# A minibinder against an actinomycete alpha/beta fold hydrolase

The target was an alpha/beta fold hydrolase from Actinomycetes.

Target sequence: MSGPPPRQTASSRGGGRTPSQPSTQGHAMTTAGRLVWGRDTIAGAITQHGVGGTGRPVLFLHGWGLSARTYEPALRRLLAVGRRVYAPSLPGFGGTAPLAQDDVSLESYAEWVADYVHSANIDTPIDVVGHSFGGGVGIRLAHDAPDMVGRLILVNAIGGSAWRDGRGVVRPMAERPLWDWGFQLRNEVRPSRRAALAMPRIVREAVPNLARNPGVVWRVASMARAADLAIELATLRRRRLPVTVTWSDRDTVIPFSSFAALRAALGDPHSVIVSGGHGWLIDDARLFGQVLPDLFAERDDESTRLPAA

Starting binder sequence: MSDEDLNKLYRVAFRFLGGLIEVAIRNPKKFFKRVKKKRKKVKKAGNPGDALLLEFLDEMIKAMEKNRKDLKLDD

Co-folded model of the target and the binder:
């Protein structure tokens, strides 16, 4: 489950952000506290995205099969804590033009996000929030464009690549059968009123992706299943990038072993564990709002010292 | 909404979300007909606990209609 990039206005000044000339006509400034959804041509290709809010910018990257719009209730919680949100739908999803068919990789998605940030003239470094597949794109972006990402918040992210099979043996995620992956996605939608209320929104956003870009949907699923980002995570650790990791205790799509491997590769950064399934960010925006202050808390010792180990 | 109503919604939703992949691959007309038939049956039954199920089915039909050409529903 994954998503796409927004744009940023001039906010890189120290000593508090004051937009000296907020000139984003027809964008979120006219609808303060709201996301404005639209389609723009970015680097010659159609991009669907939401932009809104004021304050320090944050880039949101959505999960597989969906769109940035699917997460709108959670994105509004980012607005509520004074962030300017950029939430693009990633190539092949949400109406955003797909990448060339043979160019589907975490590297190419990260390149696309970097191009989006530059084309939208967003001040860098920018804070990045990535859910699941979008977390993997965020890791790769931070790795490949080290000056672009100032803080990375990983929500049930791919990349840990550790799965415990039926005999208790830890194996690479790529060895997990594709049918088991689909079975775990089905089991993620456990009966709850909250998840049930999100289902019509999920359908509305998922059907166009499968209709327009079925090949991309399947390639991204295969890529996300197989992703192993241990080297990139270790590099981010060595660079002392501020990273916060969030995981939900009933997530069987991203199992505990994968979460644990991802944390270990980062040097056991600050972690927030919540109650919920893989899709909690979609169906429990209230919980996201409750944990947001902790996710964005500045931890000076993490940015200037080696992690306690 | 009762636990029984919620379980029914989940069973139906997963059947039709899984079937949507079949639409992209094999027999989109037949799948679309099945979704519409299920929606008609649920509406005719008139159970108040099916309100969210009906909304799910309506959204599925609406989304498939909006993407009629890409889903090849007229082929």
């Amino acid at each position: 489950m994954s998503g796409p990039p927004p744009r940023q206005t001039a906010s890189s000044r120290g000593g508090g952000r004051t937009p000296s000339q907020p000139s984003t006509q027809g964008h979120a400034m006219t609808t303060a506290g709201r996301l404005v959804w639209g389609r723009d041509t970015i680097a010659g290709a159609i991009t669907q995205h939401g932009v809104g809010g004021t304050g320090r910018p944050v880039l949101f990257l959505h999960g597989w099969g969906l769109s940035a719009r699917t997460y709108e209730p959670a994105l509004r919680r980012l607005l509520a804590v004074g962030r300017r949100v950029y939430a693009p739908s990633l190539p092949g999803f949400g109406g955003t033009a797909p990448l060339a068919q043979d160019d589907v990789s975490l590297e190419s998605y990260a390149e696309w996000v970097a191009d989006y940030v530059h084309s939208a003239n967003i001040d860098t470094p920018i804070d990045v929030v990535g859910h699941s597949f979008g977390g993997g794109v965020g890791i790769r972006l931070a790795h490949d464009a080290p000056d672009m990402v100032g803080r990375l918040i990983l929500v049930n992210a791919i990349g840990g690549s550790a799965w415990r099979d039926g005999r208790g043996v830890v194996r690479p995620m790529a060895e997990r059968p594709l049918w088991d992956w689909g079975f775990q996605l089905r089991n993620e939608v456990r009966p709850s009123r909250r998840a049930a209320l999100a289902m019509p929104r999920i359908v509305r956003e998922a059907v166009p992706n499968l209709a327009r870009n079925p090949g991309v949907v399947w390639r991204v699923a295969s890529m996300a299943r197989a992703a192993d980002l241990a080297i990139e995570l270790a590099t981010l650790r060595r660079r002392r990038l501020p990273v916060t990791v969030t995981w939900s205790d009933r997530d069987t799509v991203i199992p505990f072993s994968s979460f644990a491997a991802l944390r270990a590769a980062l040097g056991d950064p600050h972690s927030v564990i919540v109650s919920g399934g893989h899709g909690w960010l979609i169906d429990d925006a209230r919980l996201f709002g409750q944990v947001l202050p902790d996710l964005f808390a500045e931890r000076d010792d993490e940015s200037t010292r080696l992690p306690a180990a | 909404m009762s636990d029984e109503d919620l379980n029914k919604l989940y069973r139906v939703a997963f059947r039709f979300l899984g079937g949507l992949i079949e639409v992209a691959i094999r027999n989109p007309k037949k799948f679309f007909k099945r979704v519409k038939k299920k929606r008609k049956k649920v509406k005719k039954a008139g159970n108040p606990g099916d309100a969210l199920l009906l909304e799910f089915l309506d959204e599925m039909i609406k989304a498939m209609e909006k993407n009629r050409k890409d889903l090849k529903l007229d082929d």

All structures and binding effects described here were computed, not measured.

## Helix 1 and the target's loop

The first candidate carried p.Tyr10Leu. In the binder's first helix, Tyr10 lay against target Val189, Arg190, Pro191, Ala196 and Met199, and hydrogen-bonded to the backbone of Arg190 and Ser192. The variant was expected to fall far short of the starting design in binding. It could not be placed reliably on the target. Leucine lacks both the ring and the hydroxyl, so packing and hydrogen bonding probably suffered together.

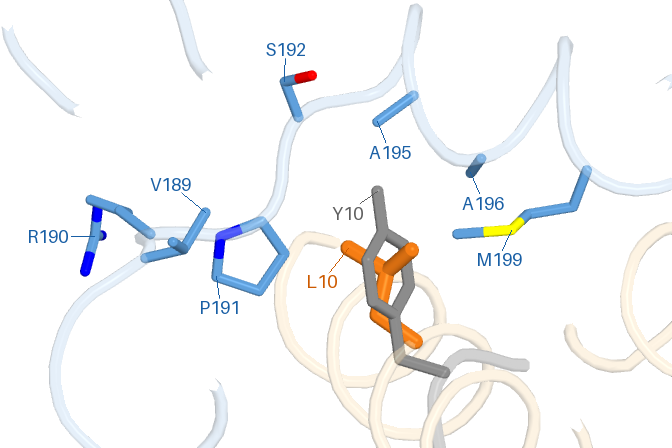
The p.Tyr10Leu site, with the old side chain gray, the new one orange, and target residues, including Val189, Pro191, Ser192 and Met199, blue. The close-ups each come from a single predicted structure, whose polar contacts are dashed; a bond that most other predictions lack is treated as absent in the text.

Next came p.Leu6Ser, a helical turn away, where leucine touched target Pro191 and Ser192. Predicted affinity was reduced. No dependable pose emerged, but a small polar serine would plausibly cover the proline ring less well.

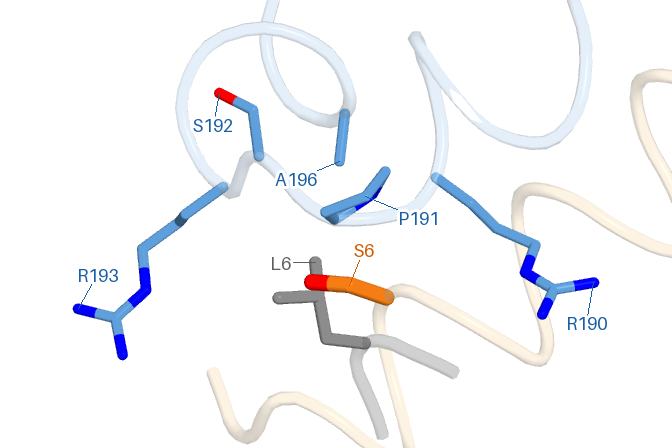
The p.Leu6Ser site beside target Pro191, Ser192 and Arg193.

## Along the target's helical surface

In binder helix 3, p.Phe56Pro replaced a ring that rested on target Met199 and Val203. The model suggested much lower affinity than for the starting design. The binding mode was uncertain; proline probably both removed hydrophobic contact and disturbed the helix.

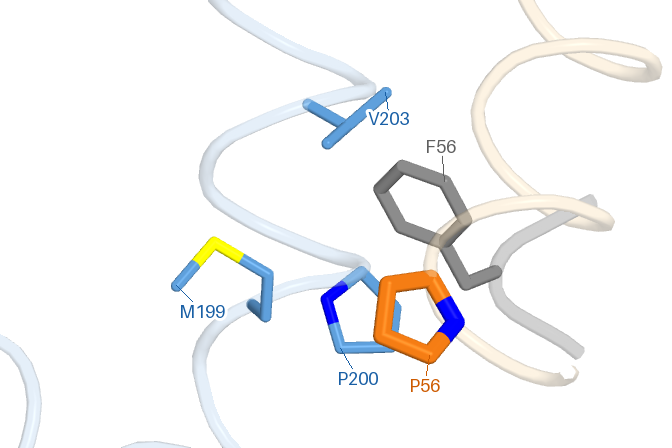
The p.Phe56Pro site with target Met199, Pro200 and Val203.

The neighbouring mutation, p.Glu55Phe, changed a glutamate lying against target Pro200. The computed effect on binding was negative, and the starting design remained the current lead. Without a trustworthy pose, the contacts offered no explanation.

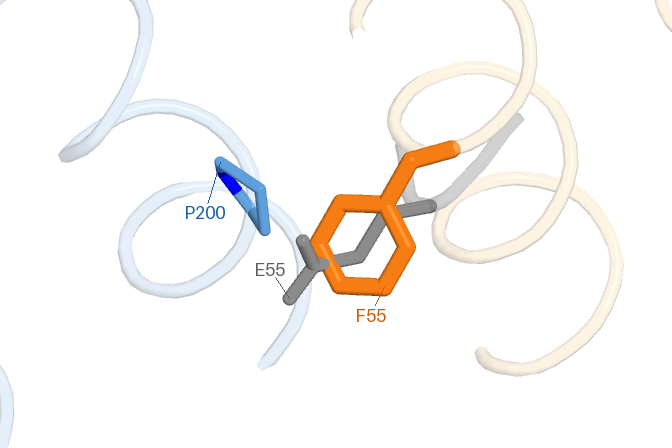
The p.Glu55Phe site beside target Pro200.

In helix 1, p.Glu22Phe changed a glutamate with no consistent target contact. Predicted affinity was raised greatly, and this candidate became the current lead. Phe22 settled against target Trp218, suggesting that an aromatic ring could use a hydrophobic surface poorly suited to a carboxylate.

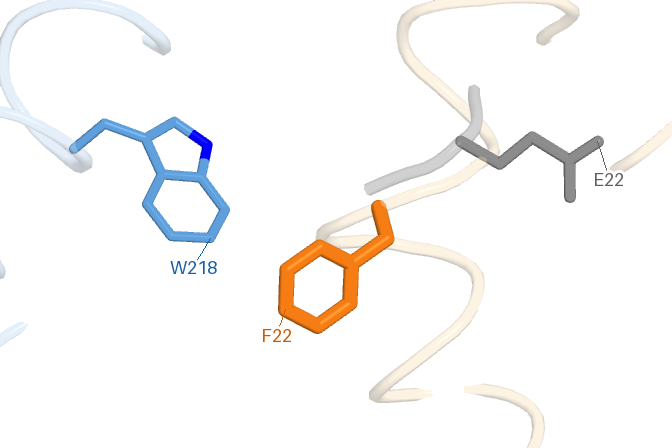
The p.Glu22Phe site beside target Trp218.

On that background, p.Glu59Gln altered a helix 3 residue that touched target Pro200 and formed a salt bridge with Arg204. Modelled binding was much weaker. Gln59 lay against both residues, but the salt bridge was gone. Since the side chains are similar in size, losing the charge pair with no polar bond in its place was the likely cost.

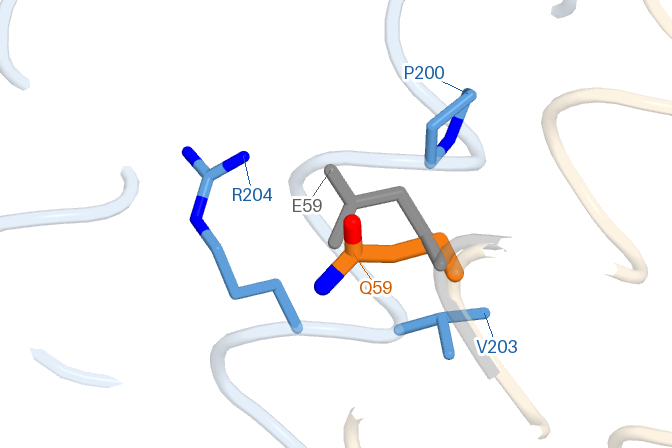
The p.Glu59Gln site with target Pro200, Val203 and Arg204.

Earlier in helix 3, p.Leu52Asp replaced a leucine nestled against target Ala196, Leu197 and Pro200. This candidate was expected to bind far less well than the current lead. Its placement was unresolved, though burying a charge against that nonpolar patch would presumably be costly.

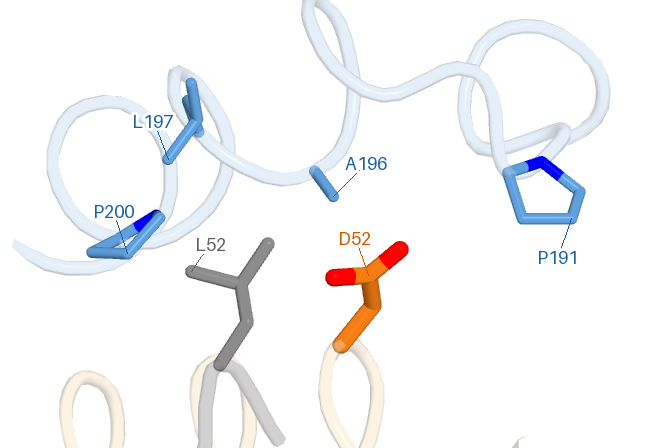
The p.Leu52Asp site with target Ala196, Leu197 and Pro200.

## Across the face of helices 1 and 3

The mutation p.Tyr10Leu then returned, with Phe22 present. Here Tyr10 contacted target Val189, Pro191, Ala196 and Met199 and bonded to the Ser192 backbone. Predicted affinity dropped sharply. Leu10 reached Val189, Pro191, Ala195 and Met199 but made no hydrogen bond. Binder Asn7 also picked up target Pro191, while binder Leu52 lost Pro200. Aliphatic packing apparently could not replace the tyrosine's ring and hydroxyl.

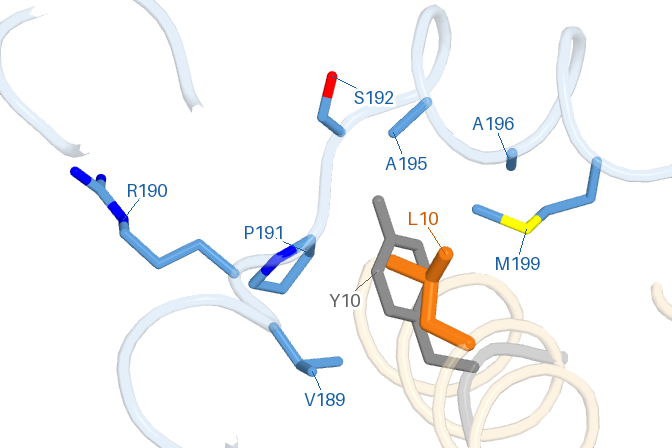
The p.Tyr10Leu site with target Val189, Pro191, Ser192, Ala195 and Met199.

The next candidate combined p.Leu6Arg and p.Phe56Gly. Leu6 had touched target Pro191, Ser192 and Arg193, and Phe56 had covered Met199 and Val203. The model put affinity far below that of the current lead. It gave no reliable pose. Arginine might have been repelled by Arg193, and glycine might have left a cavity, but their effects could not be separated.

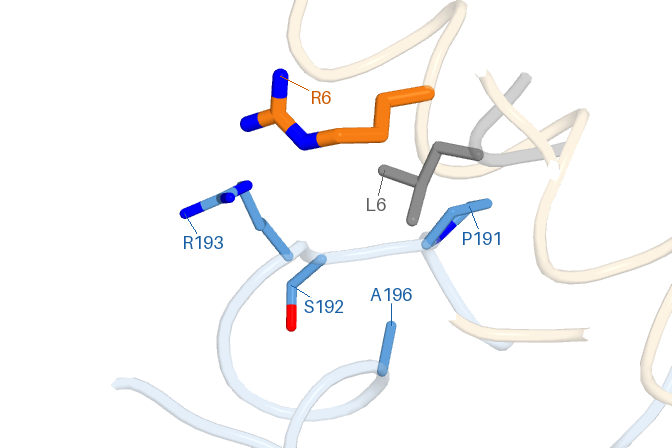
The p.Leu6Arg site, laid onto the earlier design's pose, near target Pro191, Ser192 and Arg193.

Another pair, p.Glu59Gln and p.Asp70Glu, changed the glutamate by target Pro200 and Arg204 and an aspartate touching target Ala211. The computed outcome was strongly negative for binding. Gln59 kept Pro200 but lost Arg204, while Glu70 reached Ala211 and Arg212. The missing salt bridge was the likelier cause, given the result for p.Glu59Gln alone.

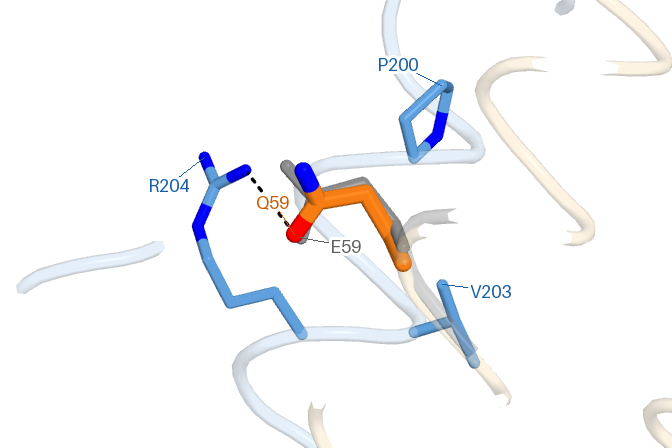
The p.Glu59Gln site facing target Pro200, Val203 and Arg204.

In helix 1, p.Leu6Gly and p.Leu9Met replaced leucines that contacted target Pro191 through Arg193 and Ala196, respectively. Predicted affinity was lowered greatly relative to the current lead. Gly6 only grazed Pro191, while Met9 touched Ala196 and Met199. Binder Met1, Asn7 and Leu17 gained contacts, but Tyr10 lost Ala196 and its Ser192 hydrogen bond, and binder Ile21 left Trp218. Removing the Leu6 side chain may have loosened the helix's seating, although Met9 could have contributed.

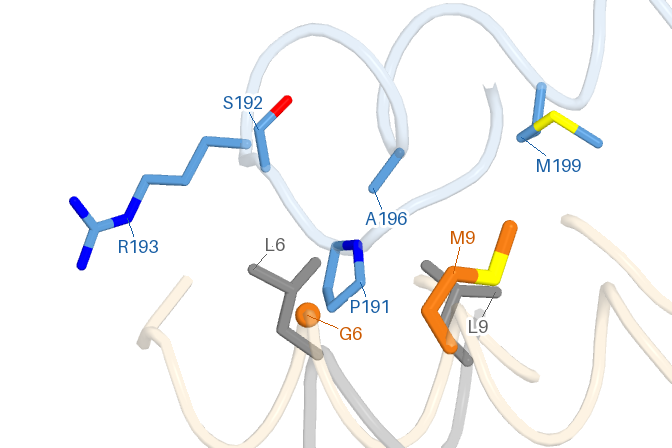
The p.Leu6Gly and p.Leu9Met sites with target Pro191, Arg193, Ala196 and Met199.

## The rim and the scaffold behind it

Near the end of helix 3, p.Asp70Tyr replaced the aspartate beside target Ala211. Modelled binding was stronger, and the mutation joined Phe22 in the current lead. Tyr70 lay against Ala211 and Arg212, and binder Asn67 gained a hydrogen bond to Arg212. The broad ring may have supported the arginine in a position suited to that bond.

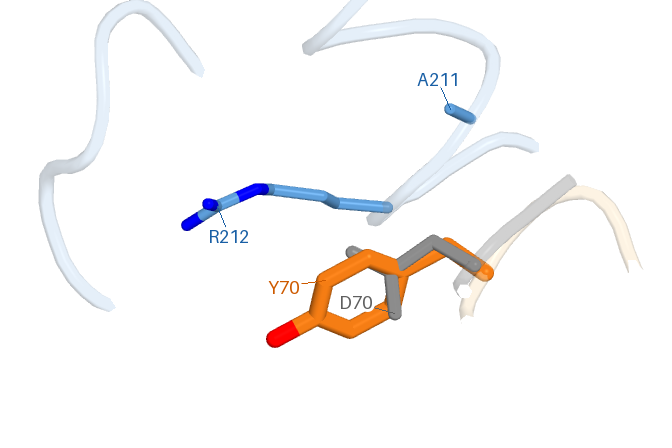
The p.Asp70Tyr site with target Ala211 and Arg212.

Next, p.Val35Ala in helix 2 and p.Lys66Glu in helix 3 changed residues without persistent target contacts. The candidate was expected to surpass the current lead in binding, and both mutations were kept. Neither new residue engaged the target steadily, but binder Tyr10, Phe14 and Leu17 gained contacts with target Val189, Met199 and Val203, respectively. An indirect effect on helix packing or charge was possible, and neither mutation could be credited alone.

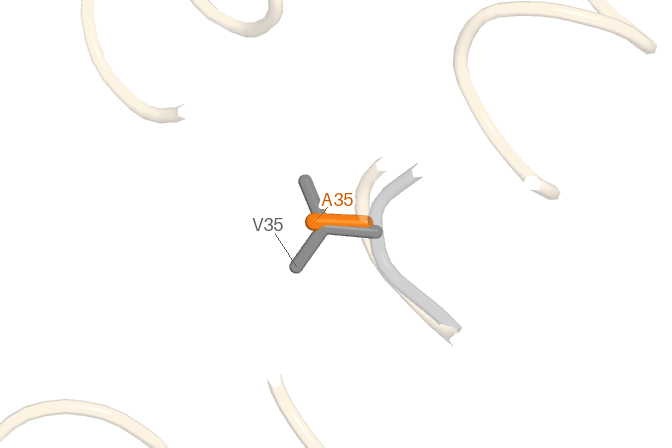
The p.Val35Ala site, with no target residue close enough to be drawn.

## Around target Met199 and Arg204

The mutation p.Phe56Tyr added a hydroxyl to the ring contacting target Met199, Pro200 and Val203. Predicted affinity was reduced. Tyr56 retained those neighbours, but binder Phe14 lost Met199 and Leu17 lost Val203. The hydroxyl probably fitted poorly in this hydrophobic cluster.

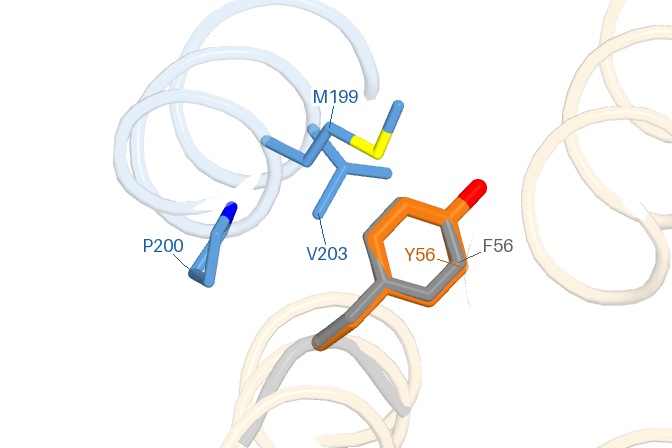
The p.Phe56Tyr site with target Met199, Pro200 and Val203.

The pair p.Leu9Phe and p.Glu59Gln changed the leucine on target Ala196 and the glutamate that touched Pro200 and paired with Arg204. The model left affinity about where it was, and the current lead stood. Phe9 contacted Ala196 and Met199, while Tyr10 lost Met199. Gln59 kept its packing and now hydrogen-bonded to Arg204. That bond, the larger ring or the changed background may have offset the lost salt bridge.

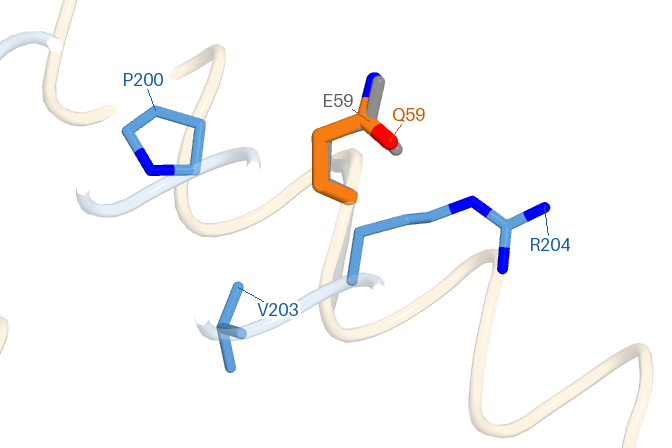
The p.Glu59Gln site alongside target Pro200, Val203 and Arg204.

## The interface as a whole

The best design carried p.Glu22Phe, p.Val35Ala, p.Lys66Glu and p.Asp70Tyr. It was predicted to bind far better than the start, with a confidently modelled interface.

Final binder sequence: MSDEDLNKLYRVAFRFLGGLIFVAIRNPKKFFKRAKKKRKKVKKAGNPGDALLLEFLDEMIKAMEENRKYLKLDD

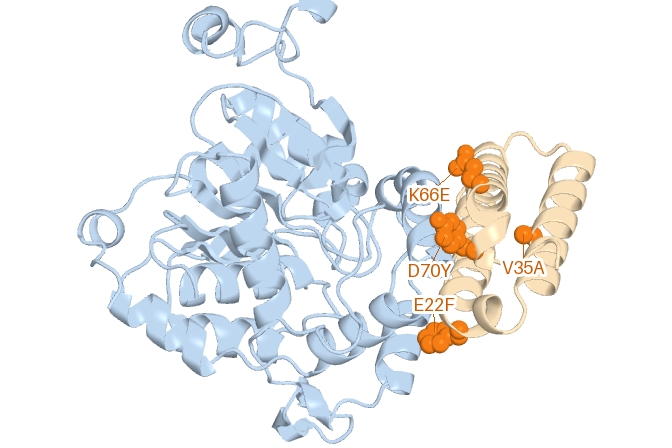
The final complex, with the target pale blue, the binder pale orange and side chains that differ from the start as orange spheres.

The predictions favored a hydrophobic binder face secured by polar anchors. Leu6 and Tyr10 covered the target's loop, with the tyrosine bonding to its backbone, while Leu52 and Phe56 covered the nonpolar surface from target Ala196 to Val203. Aromatic rings at binder positions 22 and 70 extended the interface over target Trp218 and Arg212. Glutamate at 59 was the safer partner for target Arg204, as glutamine was tolerated in only one combination.

The changes to avoid were shrinking the main packing residues, putting charge at 52, placing proline or a hydroxyl at 56, and assuming that a ring helps everywhere, since phenylalanine at 55 lowered predicted affinity.